Side-chain changes in a minibinder against a DUF1273 family protein

The target is a DUF1273 family protein from Eubacteriales.

Target sequence: MNYTENEMRRYRCCFTGHRPEKLGVTEEKVKMLLSSAVDDAIEGGISTFITGMARGFDLWAAEMVLQKKERYKQIHLICATPFPGFERSWQEKWRLLYSKIAREADLRVAISDRYYRGCFQKRNEWMVRHSMLVIAAYNGQPGGTRNTMDFAERCGVEVRNILGESNG

Starting binder sequence: MKLREKIGAAFFPYLAITYYDKSSKKYKKYSKELKKLLKEILKELKKKGDKKKYKFFKKIKKEV

Predicted complex (target, then binder):
């Protein structure tokens, strides 16, 4: 299992990013950068993408991967959520986008059966441990994106920031 | 589809079956997909004479 997983993760990429209102760029610009980053990852041999399904960047990245399946028939999308129903209290626009992506995704995994303190971090760690590449949208600020990028670096997982070098 | 792409494609259903009970429809779907890809991968690896990769994927096929 560990040896096989080490081979499988070489084909996988996950996403982490700040909420779009904090990035200093438009949603349109983020999606354009995502399109290029996902294309580059596929050209580099990535065939499976893992999204945390969080509002904003994660959902946009997931939608981009699903759009890319029209051109790249062999790629897959995994939704890795912290627990079932974590979108329950979201605004309608985010719940609708979540539902659409979940319906079209190739695999849905809830990392925990229920909420507990730390479950979001465990989900993020699961994504990094199953990947060889992280596509990040990071602007230098502390928070979950920085934490995930730091964890990736400790695990020897490459991080590509679509916003360029960190100023942090 | 190139051999590298078939290998990447096979690794998805191989992961996916670990999340479903063997009696479930989802397990059966992904197991069928995996077996099809493994057959193609093993055929190409034998043609190329790549004994190390052939042994690796043959071991996976036995697990499924």

Each effect described here is judged from a predicted interface, so structures and outcomes alike are computed, not measured.

Mutant 1. S31R changes a serine in the binder's second helix that has no lasting contact with the target. According to the prediction, S31R makes the binder better at holding the target than the starting design. Arg31 forms no lasting contact either, so the contacts do not explain the gain. This mutant becomes the reference, the design on which further changes are made and against which they are judged.

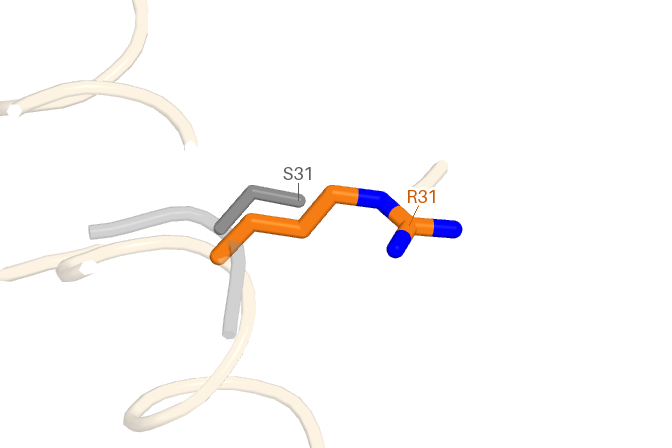
Close-up of S31R, with the old side chain gray and the new one orange; target residues, blue in these views, are too distant to appear here. In every panel, a dashed line is a polar contact in that particular model; the text follows the consensus of the predictions, so the two can differ.

Mutant 2. T18S removes a methyl group from Thr18, a residue of the binder's first helix that does not engage the target. With T18S, the predicted hold on the target loosens. Ser18 also stays clear of the target, so any cause is probably indirect, perhaps poorer packing within the binder. Thr18 is kept.

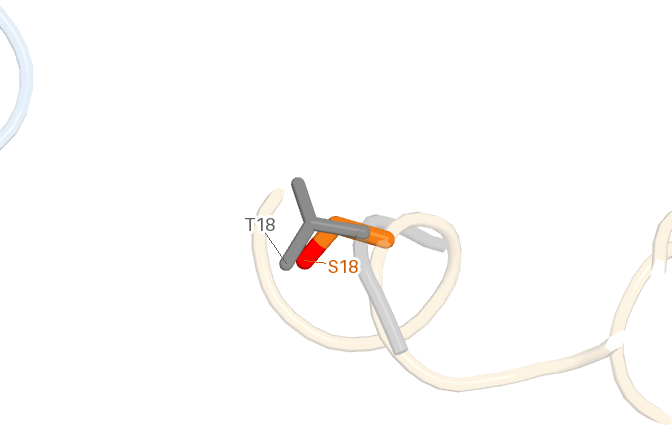
Close-up of T18S, with no target residue near enough to draw.

Mutant 3. R4K replaces the first-helix arginine that lies against target Tyr11 and hydrogen bonds to it. The R4K mutant's predicted binding falls far short of the reference. Lys4 only grazes target Tyr11, Gly44 and Gly45. Since the positive charge is preserved, the likelier cause is the loss of close contact with the tyrosine. Arg4 stays.

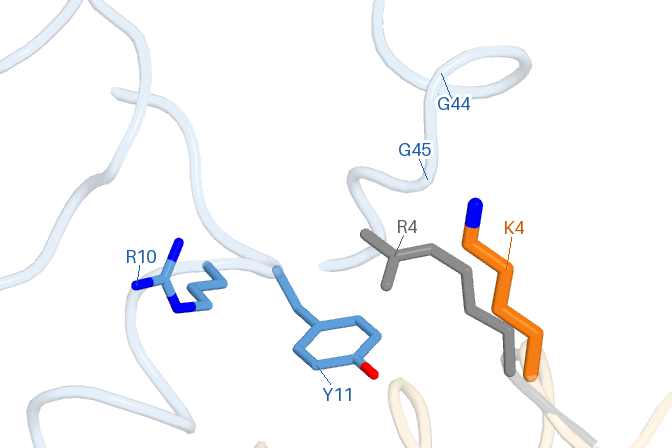
R4K beside target Arg10, Tyr11, Gly44 and Gly45.

Mutant 4. Y30D replaces a second-helix tyrosine that hydrogen bonds to the backbone of target Asp106. If the binder acquires Y30D, the complex is expected to be about as stable as before. Asp30 makes no persistent contact, while binder Ala16 settles against target Leu107. The hydrogen bond may be worth little, or the new packing may offset its loss. The reference keeps Tyr30.

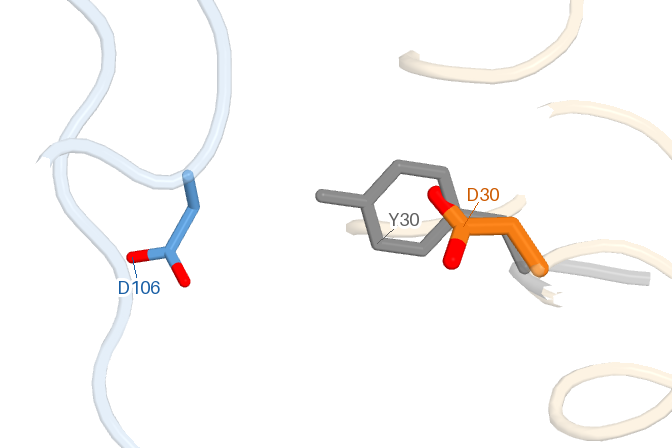
Y30D beside target Asp106.

Mutant 5. F11L changes the first-helix phenylalanine that rests on target Met8 and Tyr11. According to the prediction, F11L makes the binder much worse at holding the target. Leu11 reaches the same residues, but binder Tyr14 leaves target Thr4, and binder Lys26 moves away from the like charge of target Arg108. Leucine probably covers this surface less well than a broad aromatic ring, a good partner for both methionine and tyrosine. Phe11 is kept.

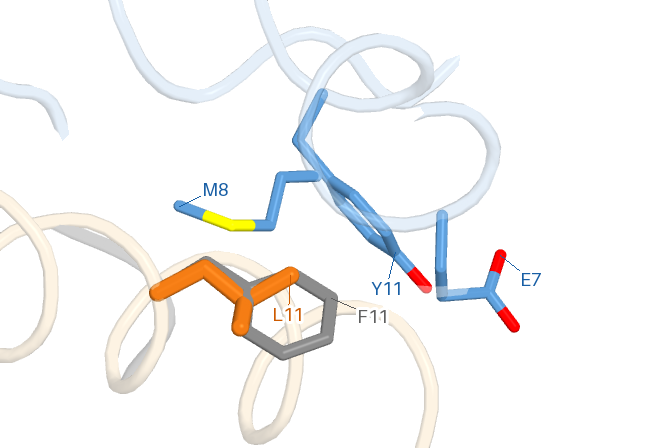
F11L with target Glu7, Met8 and Tyr11.

Mutant 6. F12Y/F56H alters first-helix Phe12, which sits against target His76, Ile78, Asp106 and Leu107, and third-helix Phe56, which covers target Tyr3, Thr4 and Glu7. With this pair, the modelled hold loosens sharply. Tyr12 keeps the same neighbors, whereas His56 retains only target Glu7. Binder Leu15, Ala16 and Ile60 pick up target Trp126, Leu107 and Thr4, respectively, and binder Tyr19 loses Leu107. Both changes add polarity to packed surfaces, which may be costly, but this mutant cannot separate their effects. Neither is adopted.

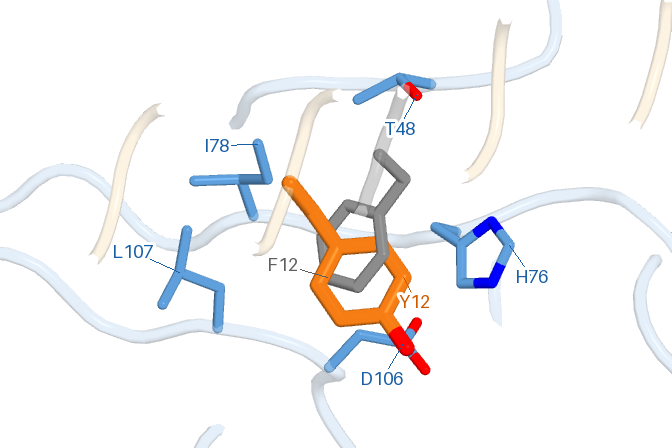
The F12Y change with target Thr48, His76, Ile78, Asp106 and Leu107.

Mutant 7. F11G/Y14G strips two side chains from the first helix: Phe11, which touches target Met8 and Tyr11, and Tyr14, which touches target Thr4 and Met8. In predicted binding, this mutant underperforms the reference by a wide margin. The Gly11 backbone hydrogen bonds to target Arg12, and Gly14 has no regular partner. Binder Leu15 now meets target Arg12 and His130, and binder Tyr19 hydrogen bonds to target Trp126. These gains probably cannot repay the lost aromatic surface, and glycine also tends to destabilize helices. Both changes are dropped.

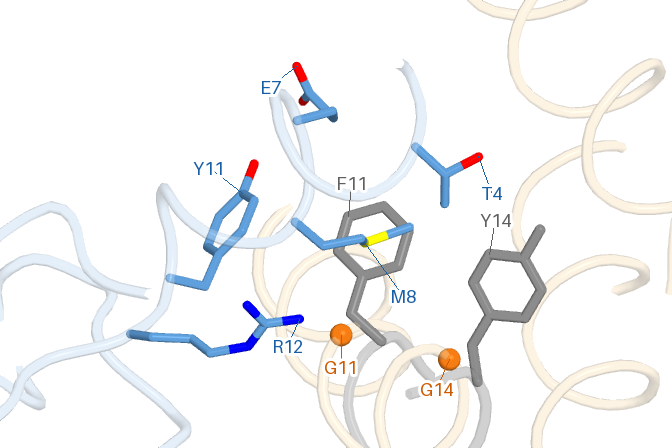
F11G/Y14G with target Thr4, Glu7, Met8, Tyr11 and Arg12.

Mutant 8. F12Y, now alone, adds a hydroxyl to the binder ring that contacts target His76, Ile78, Asp106 and Leu107. Assuming the binder acquires F12Y, the complex is predicted to be far less stable. The binder cannot be placed reliably, so its new contacts are unknown. The site may lack room or a hydrogen bond partner for the hydroxyl. F12Y could thus account for the loss in mutant 6, leaving the effect of F56H unresolved. Phe12 stays.

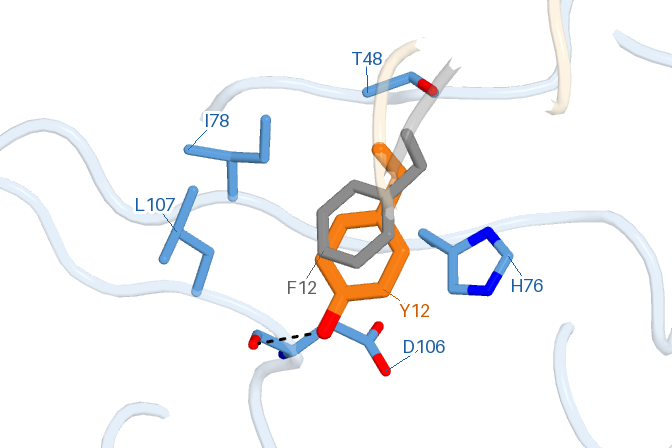
F12Y with target Thr48, His76, Ile78, Asp106 and Leu107.

Mutant 9. L15D/I17L changes two first-helix residues: Leu15, which lightly brushes target Arg12 and Ile78, and Ile17, which has no consistent target contact. According to the prediction, the pair makes the binder better at holding the target. Asp15 forms a salt bridge with target Arg12 and leans on Met8, despite the nearby like charge of target Glu5. Leu17 remains out of contact. Binder Tyr20 and Tyr30 gain hydrogen bonds to target Asp106, as does binder Glu33 to target His76, while binder Tyr14 leaves Met8. The salt bridge is a plausible source of the gain, although neither change is tested alone. Both join S31R in the reference.

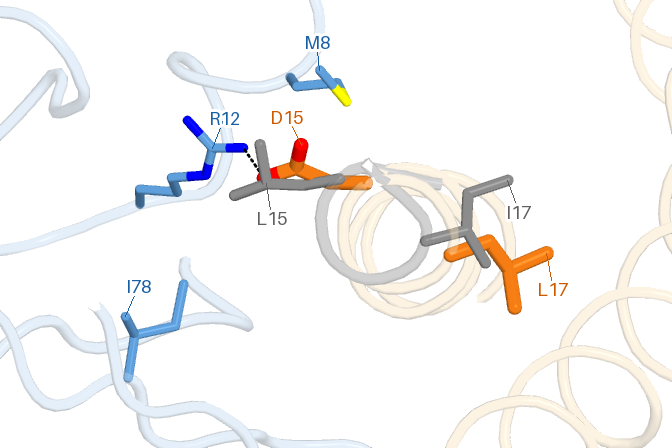
L15D/I17L with target Met8, Arg12 and Ile78.

Mutant 10. F11T puts a small, branched, polar residue in place of binder Phe11, which now spans target Glu7, Met8 and Tyr11. With F11T, the computed hold loosens greatly. Thr11 still meets Met8 and Tyr11 but not Glu7, and binder Tyr14 regains Met8. As with leucine, a smaller side chain seems unable to stand in for the ring. Phe11 is retained.

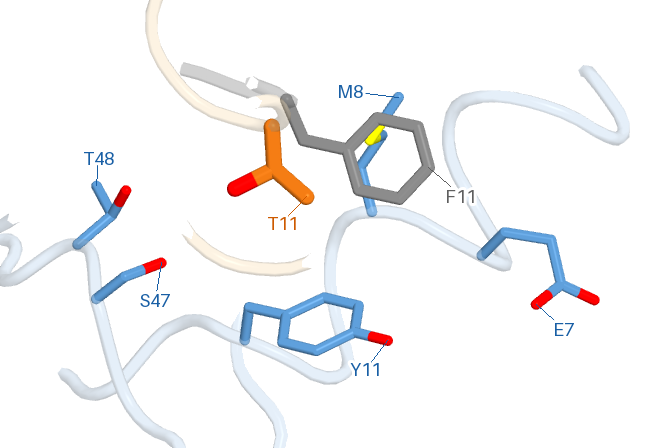
F11T with target Glu7, Met8, Tyr11, Ser47 and Thr48.

Mutant 11. E33K reverses the charge of the second-helix glutamate that hydrogen bonds to target His76. The E33K mutant's predicted binding is far weaker than that of the reference. Lys33 also hydrogen bonds to His76, so the contacts alone do not explain the drop. An acid may simply be a better electrostatic partner for this histidine and its surroundings. Glu33 stays.

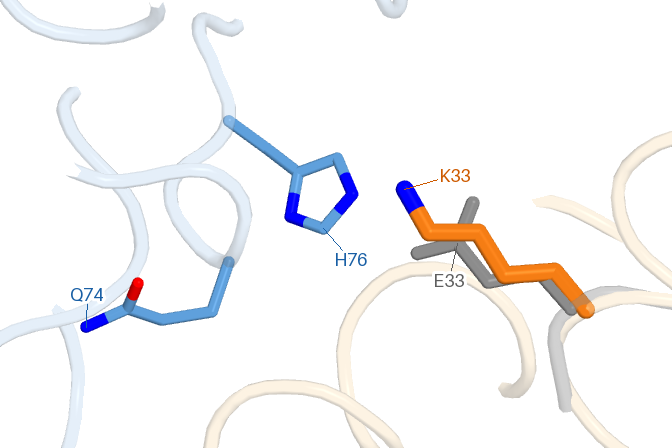
E33K beside target Gln74 and His76.

Mutant 12. F12I places a branched aliphatic side chain where binder Phe12 meets target His76, Ile78, Asp106 and Leu107. Should the binder acquire F12I, the complex is expected to be much less stable. Ile12 misses Ile78, and the binder sits differently on the target. Among other rearrangements, binder Met1 leaves target Gln74 and binder Phe11 leaves target Glu7. Isoleucine appears too short to fill the site. The change is discarded.

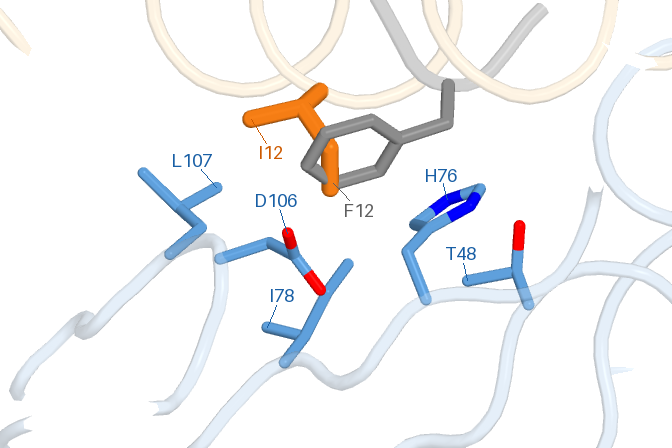
F12I with target Thr48, His76, Ile78, Asp106 and Leu107.

Mutant 13. F12L tries leucine in place of the same ring, against target His76, Ile78, Asp106 and Leu107. The prediction is that F12L makes the binder far worse at holding the target. Leu12 also fails to reach Ile78, and the binder again moves, with its Phe11 losing target Glu7 and its Asp15 losing target Met8. Taken with the tyrosine and isoleucine results, this suggests that the site needs both the reach of a flat ring and a nonpolar tip. Phe12 is kept.

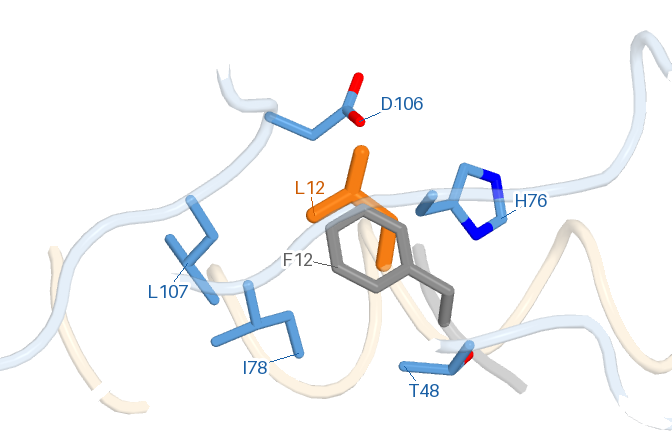
F12L with target Thr48, His76, Ile78, Asp106 and Leu107.

Mutant 14. P13Y replaces a first-helix proline that makes only glancing contact with target His76. With P13Y, the predicted hold tightens. Tyr13 lies against His76 and hydrogen bonds to it. Binder Arg4 gains hydrogen bonds to the backbone of target Arg10 and Gly45, while binder Gly8 loses its bond to target Ser47 and some bonding to target Asp106 disappears. The gain may come from the fuller contact with the histidine, from relieving the helix of a proline, or both. P13Y enters the reference.

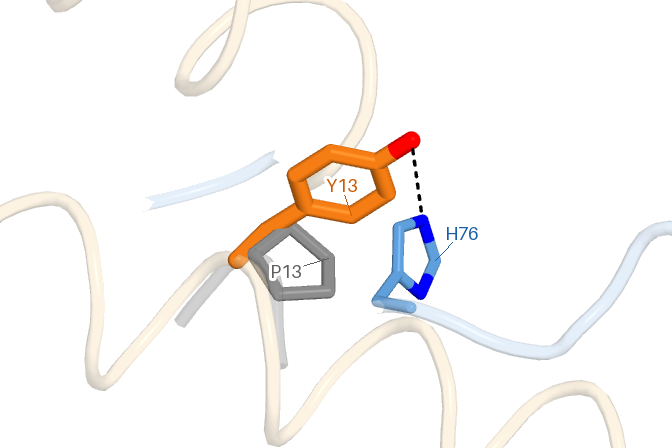
P13Y beside target His76.

Mutant 15. A16E puts a longer, charged side chain at first-helix Ala16, which just reaches target Leu107. In modelled binding, the A16E mutant greatly underperforms the reference. No dependable arrangement of the complex emerges, so there are no new contacts to interpret. Glutamate may be too large, as well as too polar, for a spot beside the target leucine. Ala16 stays.

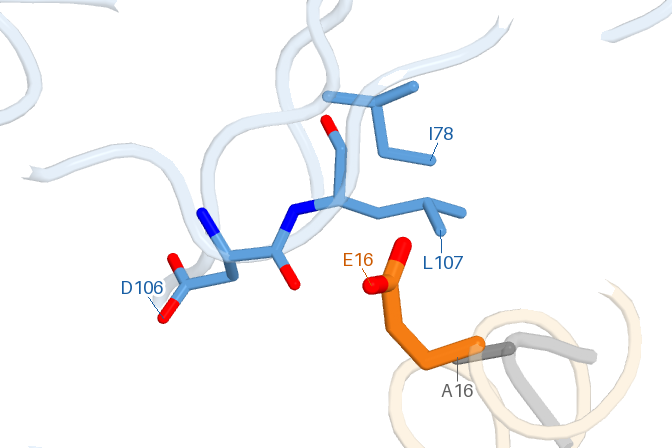
A16E overlaid on the reference's pose, with target Ile78, Asp106 and Leu107.

Mutant 16. A16Y substitutes an aromatic ring for the same alanine at the edge of target Leu107. Assuming the binder acquires A16Y, the complex is predicted to be far less stable. Tyr16 does press against Leu107, but the binder is displaced: its Tyr13 loses target His76, and its Tyr30 loses the backbone of target Asp106. Together with A16E, this suggests that position 16 has little spare room, so a contact gained there can cost others. The alanine is retained.

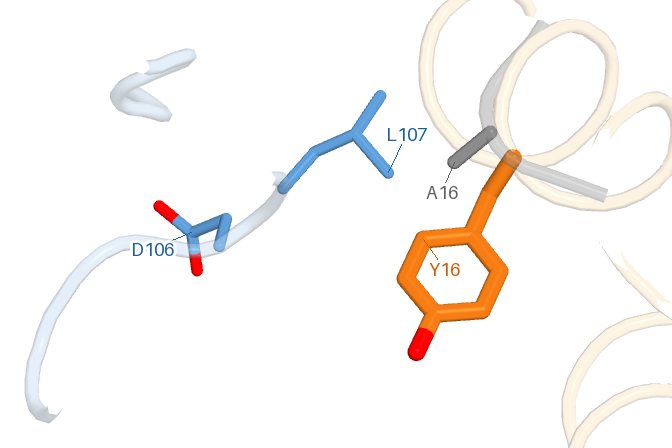
A16Y beside target Asp106 and Leu107.

Mutant 17. A9D adds a carboxylate to first-helix Ala9, which skims target Ser47, Gln74 and His76. According to the prediction, A9D makes the binder much worse at holding the target. Asp9 rests on Gln74 and hydrogen bonds to His76, while binder Tyr13 loses its own bond to that histidine. The aspartate may compete with the tyrosine and also pay a price for shedding water from its charge. Ala9 is kept.

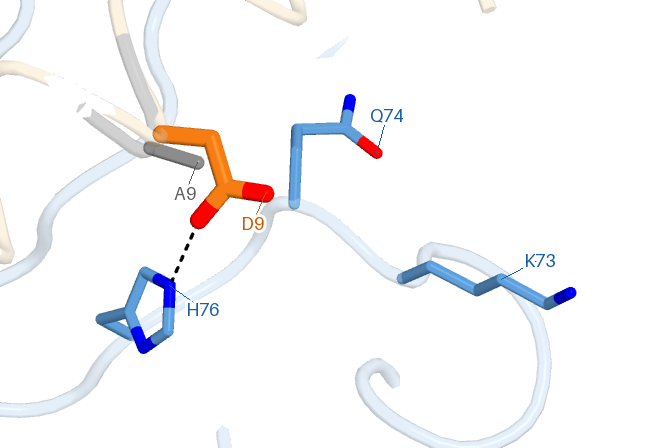
A9D with target Lys73, Gln74 and His76.

Mutant 18. K52L changes a third-helix lysine in marginal contact with target Tyr3. With K52L, the computed hold is essentially unchanged. Leu52 finds no lasting partner on the target, which suggests that this position is too peripheral for a hydrophobic side chain to help. The reference keeps Lys52.

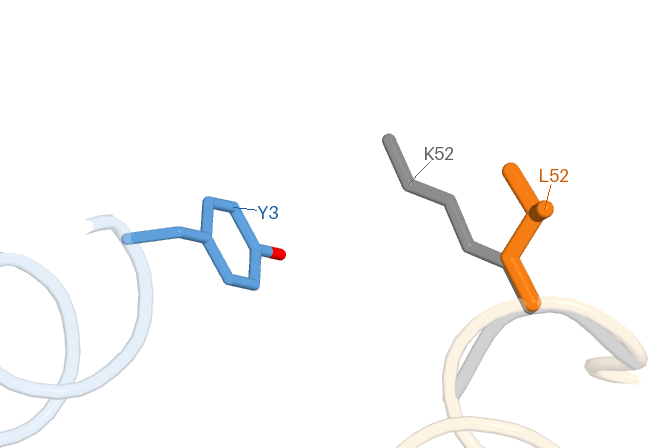
K52L beside target Tyr3.

Mutant 19. R4Q removes the charge of binder Arg4, which now lies against target Tyr11 and Gly45 and hydrogen bonds to the backbone of target Arg10 and Gly45. The R4Q mutant's predicted binding roughly parallels the reference. Gln4 gives up the hydrogen bonds but stays against Tyr11. Lysine largely lost that contact, so packing on the tyrosine may matter more than charge, although the two changes are made on different references. R4Q is not carried forward.

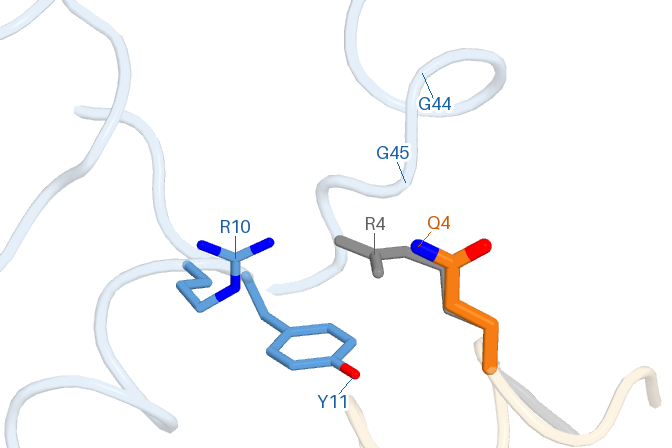
R4Q beside target Arg10, Tyr11, Gly44 and Gly45.

The best design overall is mutant 14, which carries P13Y/L15D/I17L/S31R. It is predicted to bind far better than the starting design, and its interface is modelled with confidence.

Final binder sequence: MKLREKIGAAFFYYDALTYYDKSSKKYKKYRKELKKLLKEILKELKKKGDKKKYKFFKKIKKEV

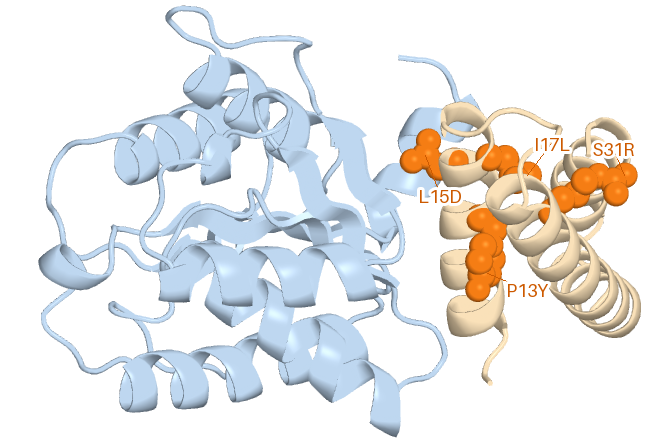
The whole final complex, with the target pale blue, the binder pale orange and the side chains of P13Y/L15D/I17L/S31R as orange spheres.

For this target, the predictions favor a binder whose first helix presents two adjacent phenylalanines. Phe11 covers the target's helical surface at Glu7, Met8 and Tyr11, while Phe12 fits among target His76, Ile78, Asp106 and Leu107. Beside these anchors, they favor a tyrosine at position 13 that can both lie against target His76 and hydrogen bond to it. Aspartate at position 15, facing target Arg12, is favored too, though it is tested only together with Leu17. Position 4 appears to need close contact with target Tyr11, which arginine or glutamine can supply.

Around this core, binder Tyr19 and Tyr20 cover target Leu107, and binder Tyr14 and Phe56 meet target Thr4, but their individual worth is not established. Positions 30 and 52 tolerate the changes tried. Arg31 and Thr18 are each preferred to serine, for reasons the contacts do not reveal.

The predictions disfavor smaller side chains at either anchor, a hydroxyl on the ring at position 12, and lysine at position 4 or in place of Glu33. They also disfavor the larger or charged replacements tried for Ala9 and Ala16, where a small side chain probably lets the neighboring aromatic rings sit closely against the target.